# Side-chain swaps in a minibinder against a Prevotella SprT-like protein

The target is a SprT-like family protein from an unclassified Prevotella.

Target sequence: MNKITKEDIRVRYKEYNQLYFGNQLKYCKFSVQKMSWCEGMYTYKKEKDGIIEGRIWLTNDIDWTEETLREVIIHEMIHHYVKTIDRKWGGLFGHGRLFRRQCKRLKRDYGLTIRIHSRLPRINNK

Starting binder: MKIFIDKKGKVKVYDDKKKVKVKRKKYYTKIKVGKATIIINKYDPEIMIENGNLDDIKFGFKEE

All structures and changes in binding described here are computed, not measured.

## Design 1: Tyr28His/Ile39Val

In the starting binder, which is the initial reference, Tyr28 packs against target Leu92 and Ile39 has no steady target contact. The predicted verdict on swapping both is neutral. His28 still meets Leu92 and Val39 stays off the target, suggesting that either ring serves at position 28. The reference is unchanged.

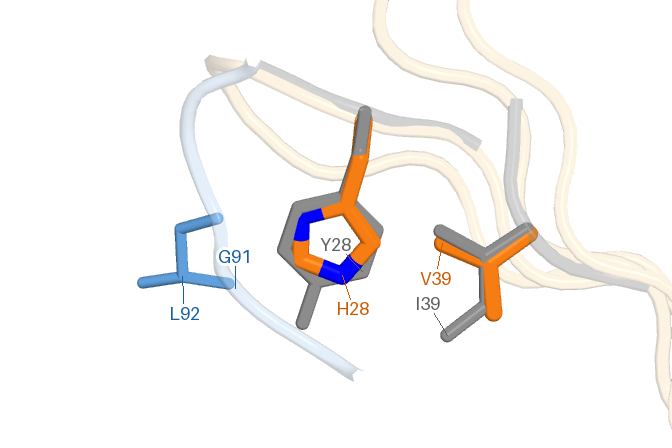
Tyr28His/Ile39Val with target Gly91 and Leu92, showing old side chains in gray, new ones in orange and target residues in blue. Dashes in these pictures mark polar contacts in a single prediction; the description keeps to bonds found in a majority of the models.

## Design 2: Asn51Tyr/Glu63Asp

Binder Asn51 grazes target Lys46, while Glu63 packs against target Lys34 and forms a salt bridge with it. The swaps are predicted to weaken binding and are dropped. No reliable pose emerges. The shorter aspartate may reach the lysine poorly, but the bulky tyrosine could equally be responsible.

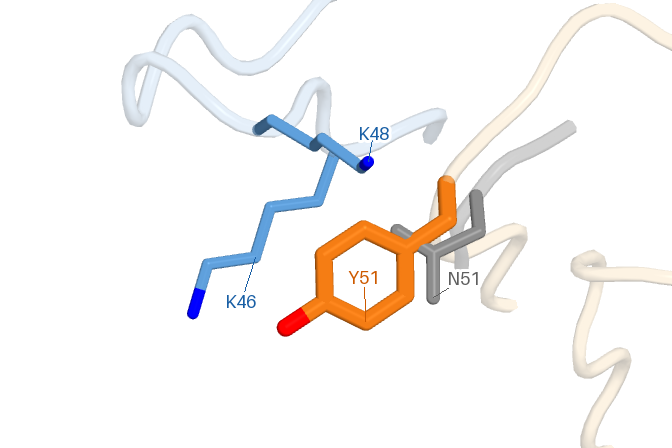
Asn51Tyr with target Lys46 and Lys48.

## Design 3: Lys42Pro

Binder Lys42, in a loop, only brushes target Trp37. The computed effect of proline is neutral, and the reference stands. Pro42 is just as peripheral, which probably explains the tolerance.

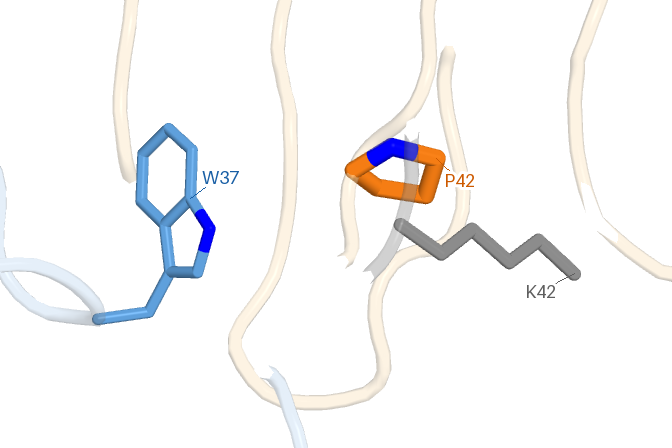
Lys42Pro with target Trp37.

## Design 4: Asp55Asn

Binder Asp55 forms a salt bridge with target Arg55 but also lies near the like-charged target Glu53. Following the swap, predicted binding is essentially unaltered, so Asp55 stays. Asn55 makes no steady contact; losing an attraction and a repulsion together may roughly cancel out.

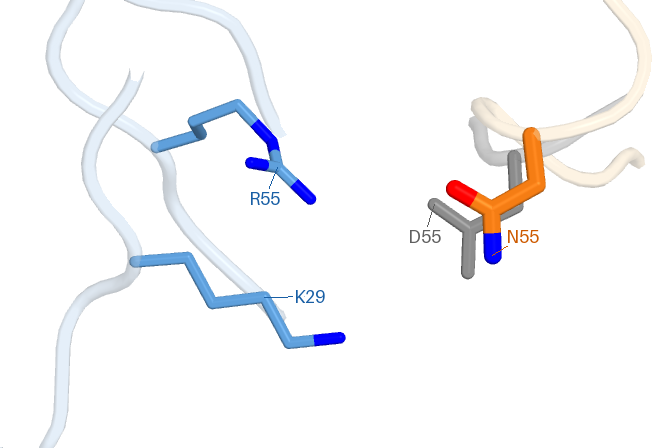
Asp55Asn with target Lys29 and Arg55.

## Design 5: Pro45His

Binder Pro45 packs against target Trp37, Cys38 and Met41, and its backbone hydrogen-bonds to that of target Tyr42. The model indicates that histidine greatly strengthens the interface, and this design becomes the reference.

His45 keeps those contacts and adds a hydrogen bond to the Trp37 backbone. Its ring can both pack and bond, which likely suits a site combining nonpolar side chains with an available backbone group. Elsewhere, binder Asn53 gains a hydrogen bond to target Lys45, while binder Asp44 loses one to target His79.

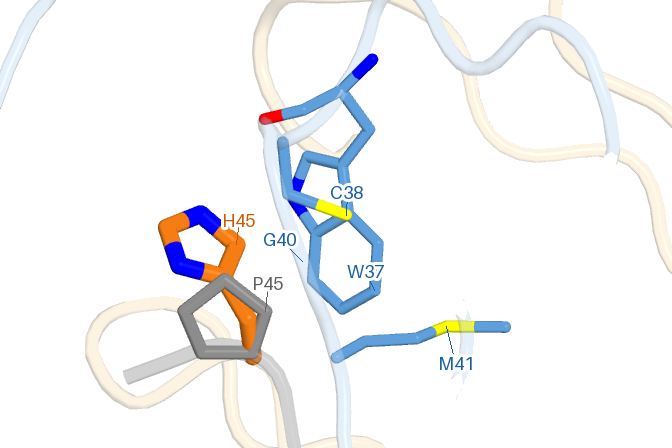
Pro45His with target Trp37, Cys38, Gly40 and Met41.

## Design 6: Met48Glu/Lys62Ile

Binder Met48 lies against target Tyr44 and Lys46, and Lys62 makes a backbone hydrogen bond to target Ser36. The variant is predicted to bind more tightly than the reference and replaces it.

Glu48 packs against Tyr44 and also hydrogen-bonds to it, while Ile62 preserves the backbone bond. A carboxylate plausibly suits a surface of tyrosine and lysine, although neither swap is tested alone.

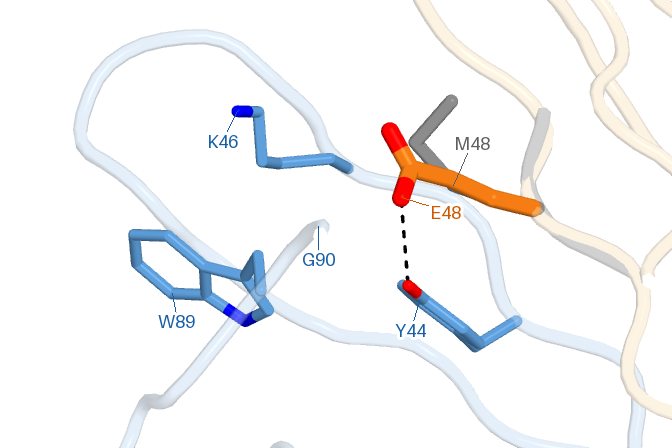
Met48Glu with target Tyr44, Lys46, Trp89 and Gly90.

## Design 7: Phe61Leu

Binder Phe61 nestles among target Gln33, Met35, Trp37 and Met41. The predicted verdict on leucine is a large loss, so Phe61 stays.

Leu61 touches only target Ser36. Nearby, binder Ile62 loses its backbone bond to Ser36, and binder Glu63 its salt bridge to target Lys34. The broad aromatic ring appears to fill this largely nonpolar patch and anchor the binder's C-terminal end, which a smaller, branched side chain cannot do.

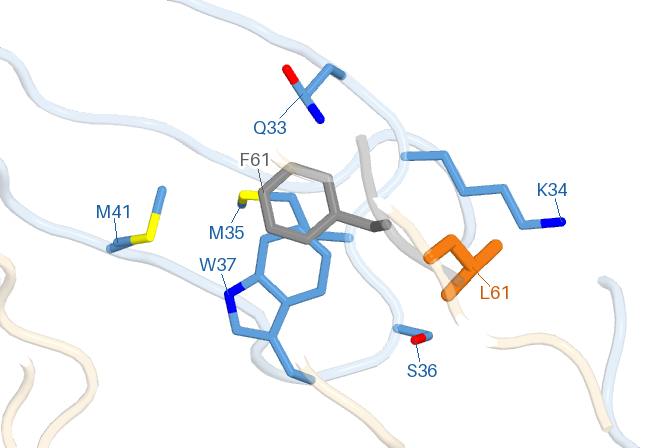
Phe61Leu with target Gln33, Lys34, Met35, Ser36, Trp37 and Met41.

## Design 8: Glu46Leu/Ile49Tyr

Binder Glu46 packs against target Tyr44, hydrogen-bonds to target His79 and forms a salt bridge with target Lys83. Binder Ile49 pairs with the backbone of target Tyr44 and Lys46. In the computational screen, the swaps weaken binding and are not kept.

Tyr49 retains the pairing. Leu46 packs against target Tyr42, Tyr44 and His79 but gives up both polar links, a likely cost, though Tyr49 may contribute.

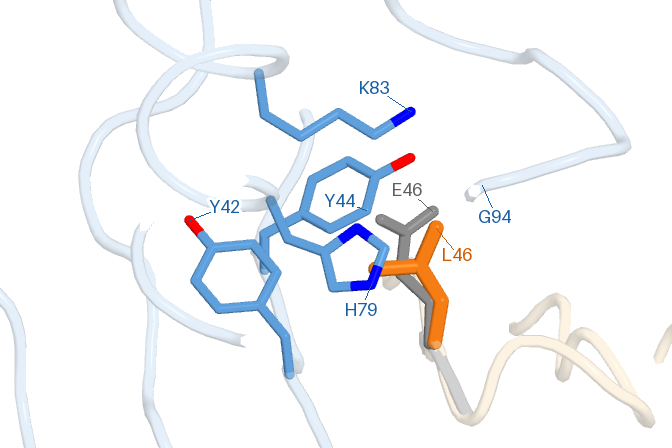
Glu46Leu with target Tyr42, Tyr44, His79, Lys83 and Gly94.

## Design 9: His45Phe/Glu48Ile

Binder His45 and Glu48 combine packing with hydrogen bonds, to the target's Trp37 backbone and Tyr44 respectively. The computed effect of swapping both is strongly unfavorable, and the reference stands. The binder cannot be placed with confidence. Neither new side chain can form those bonds, which may explain the loss, but their shares cannot be separated.

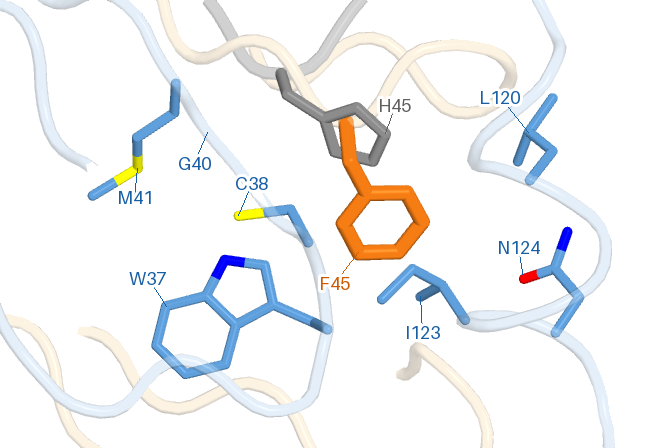
His45Phe with target Trp37, Cys38, Gly40, Met41, Leu120, Ile123 and Asn124.

## Design 10: His45Gly/Glu63Leu

Binder His45 sits against target Trp37, Cys38 and Met41, and Glu63 pairs with target Lys34. Following the swaps, predicted binding is sharply reduced, and both are discarded. Gly45 keeps only the backbone link to target Tyr42, and Leu63 has no steady contact. The emptied site and the missing salt bridge probably both matter.

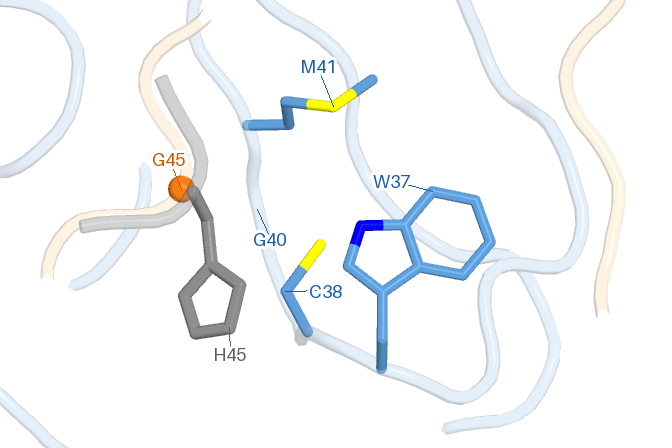
His45Gly with target Trp37, Cys38, Gly40 and Met41.

## Design 11: Ile49Gln/Glu63Tyr

Binder Ile49 makes backbone bonds to target Tyr44 and Lys46, while Glu63 supplies the bridge to target Lys34. The model indicates a much weaker interface, leaving the reference in place. No dependable pose is available to show why. Tyrosine removes the charge, and glutamine favors a strand less than isoleucine does; either could contribute.

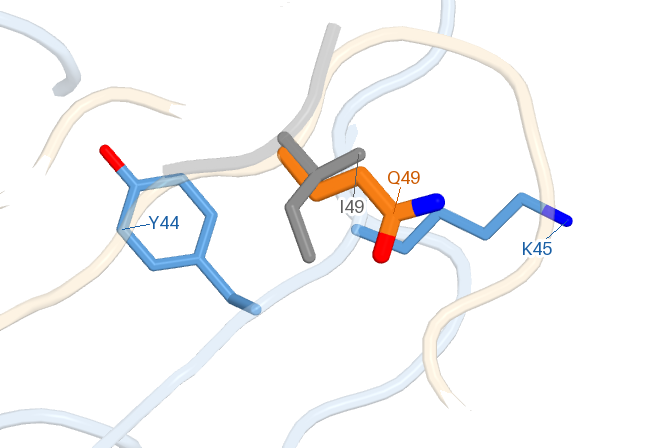
Ile49Gln with target Tyr44 and Lys45.

## Design 12: Asp6Asn/Tyr27Lys

Binder Asp6 skims target Ser36 and Trp37, and Tyr27 packs against target Phe93. The variant is predicted to bind about as tightly as the reference, which is retained. Asn6 remains marginal and Lys27 leaves the target, while binder Tyr28 regains contact with target Leu92. The Tyr27 contact seems dispensable.

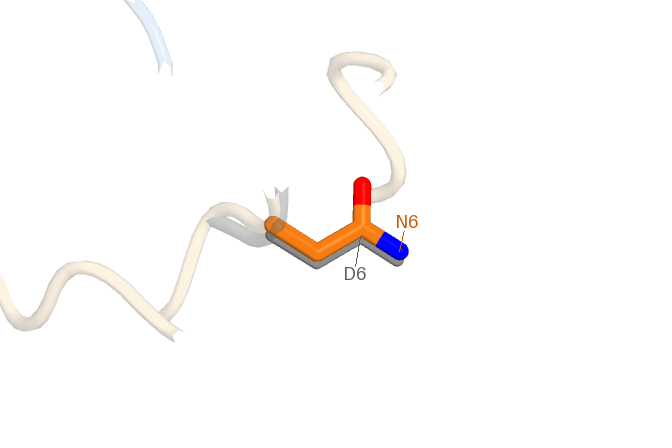
Asp6Asn, with no target residue close enough to be drawn.

## Design 13: Glu50Met

In the reference, binder Glu50 makes only slight contact with target Lys46. The predicted verdict on methionine is neutral, and Glu50 stays. Met50 packs along the lysine, perhaps trading a weak electrostatic attraction for similarly modest nonpolar contact.

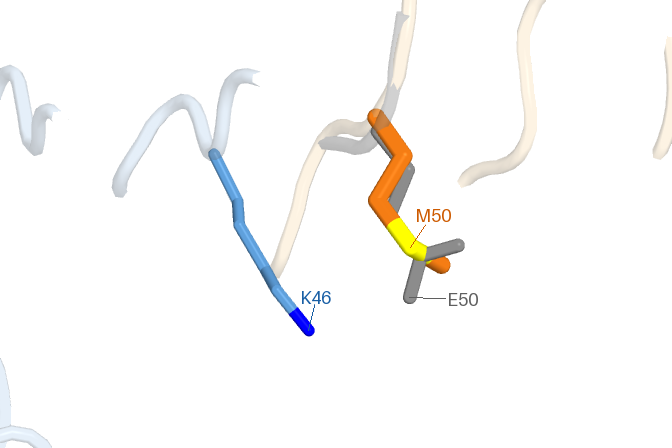
Glu50Met with target Lys46.

## Design 14: Ile40Leu/Glu63Trp

Binder Ile40 rests against target Trp37, and Glu63 bridges to target Lys34. In the computational screen, the swaps weaken binding severely and are dropped.

Neither new residue holds a steady contact. The Ile40 contact also disappears in the neutral designs 1 and 3, so suspicion falls more on position 63. Every replacement there accompanies a predicted loss, though always alongside another swap.

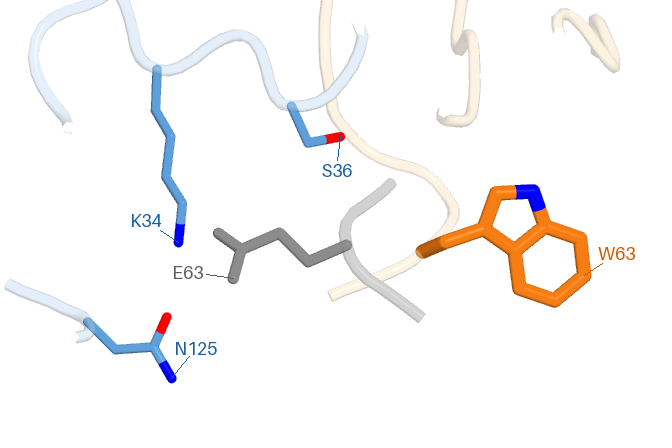
Glu63Trp with target Lys34, Ser36 and Asn125.

## Design 15: Asn51Gln/Gly52Gln

Binder loop residues Asn51 and Gly52 lightly touch target Lys46 and Lys45 respectively. The computed effect of two glutamines is strongly unfavorable, and the reference stands.

Gln51 packs against Lys45, and Gln52 grazes target Lys46 and Lys48. Farther away, binder His45 loses contact with target Met41. The longer side chains may distort the loop and shift the binder, but the local contacts do not explain so large a loss.

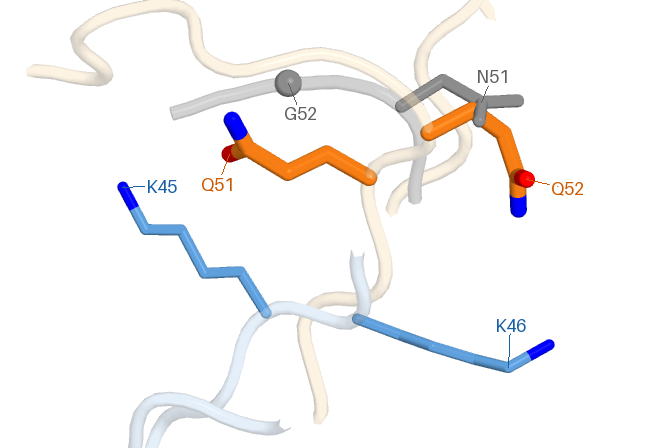
Asn51Gln/Gly52Gln with target Lys45 and Lys46.

## Design 16: Lys18Glu/His45Ala

Binder Lys18 has no steady target contact, whereas His45 both packs and hydrogen-bonds at target Trp37. Following the swaps, predicted binding is greatly reduced, so neither is kept.

Glu18 remains off the interface. Ala45 still touches target Trp37, Cys38 and Met41 but lacks the bond to the Trp37 backbone. Together with the proline, phenylalanine and glycine variants, this suggests that packing alone cannot match histidine, although an indirect effect of Glu18 is possible.

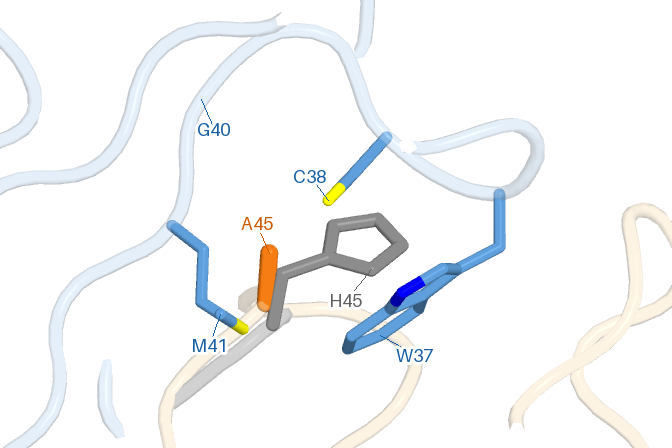
His45Ala with target Trp37, Cys38, Gly40 and Met41.

## Design 17: Glu46Tyr/Asn53Glu

Binder Glu46 makes polar links to target His79 and Lys83, and Asn53 hydrogen-bonds to target Lys45. The model indicates a far weaker interface, and the reference is retained.

Tyr46 packs against target Tyr42, Tyr44, Lys83 and Gly94 and bonds to the backbone of target Gly91, but loses both original polar links. Glu53 merely packs against Lys45. As with Leu46, broader packing seems a poor substitute for the carboxylate, though Glu53 may share the blame.

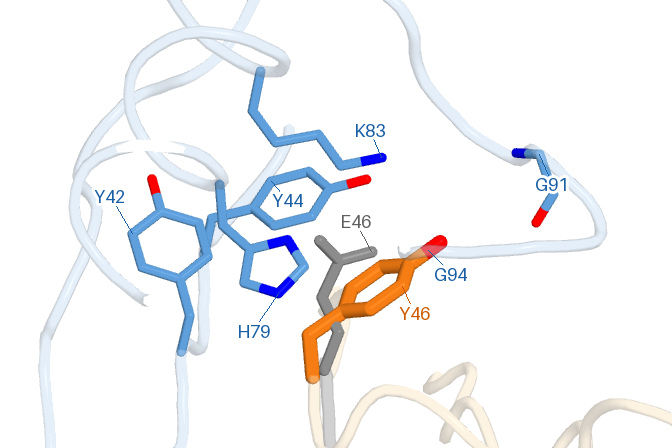
Glu46Tyr with target Tyr42, Tyr44, His79, Lys83, Gly91 and Gly94.

## Design 18: Gly52Ala/Leu54Gln

Binder Gly52 brushes target Lys45, and Leu54 packs against target Thr43, Arg55 and Trp57. The variant is predicted to bind more tightly and becomes the reference.

Ala52 remains peripheral. Gln54 retains only the packing against Thr43, but adds hydrogen bonds to that residue and to the backbone of target Glu53. An amide probably suits these polar groups better than leucine does, while alanine may steady the loop. Their contributions are not isolated.

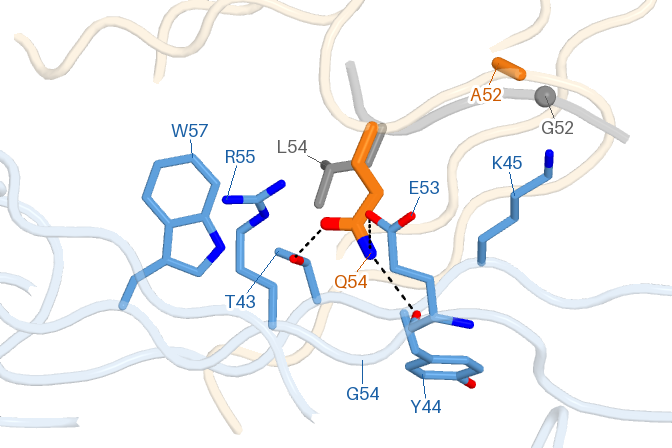
Gly52Ala/Leu54Gln with target Thr43, Tyr44, Lys45, Glu53, Gly54, Arg55 and Trp57.

## The final design

Design 18 is the best overall, carrying Pro45His/Met48Glu/Gly52Ala/Leu54Gln/Lys62Ile. Its modelled interface is confident, and its predicted binding is far better than that of the starting binder.

Final binder: MKIFIDKKGKVKVYDDKKKVKVKRKKYYTKIKVGKATIIINKYDHEIEIENANQDDIKFGFIEE

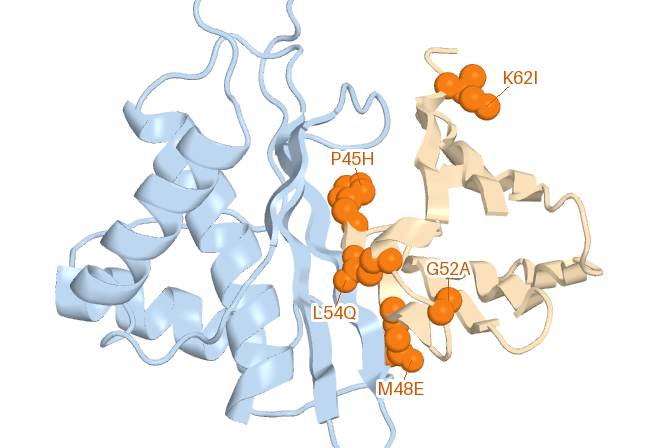
The final complex, with the target in pale blue, the binder in pale orange and side chains that differ from the start as orange spheres.

## What the target wants from a binder

The predictions favor a binder strand that pairs, through positions 45, 47 and 49, with the backbone of target Tyr42, Tyr44 and Lys46. The best-supported side chains, each tested by a single swap, are His45, which packs at target Trp37, Cys38 and Met41 while bonding to the Trp37 backbone, and Phe61, which fills the patch beside target Met35 and Trp37.

Paired swaps point, less certainly, to glutamate at binder position 46 for target His79 and Lys83, at 48 for target Tyr44 and Lys46, and at 63 for target Lys34. They also favor glutamine at 54 for target Thr43 and a small residue at 52. Binder positions 6, 27, 28, 39, 42, 50 and 55 tolerate the swaps tried.

The predictions argue against shrinking the side chains at 45 or 61, lengthening 51 and 52 together, or trading the polar links at 45, 46 and 63 for hydrophobic bulk.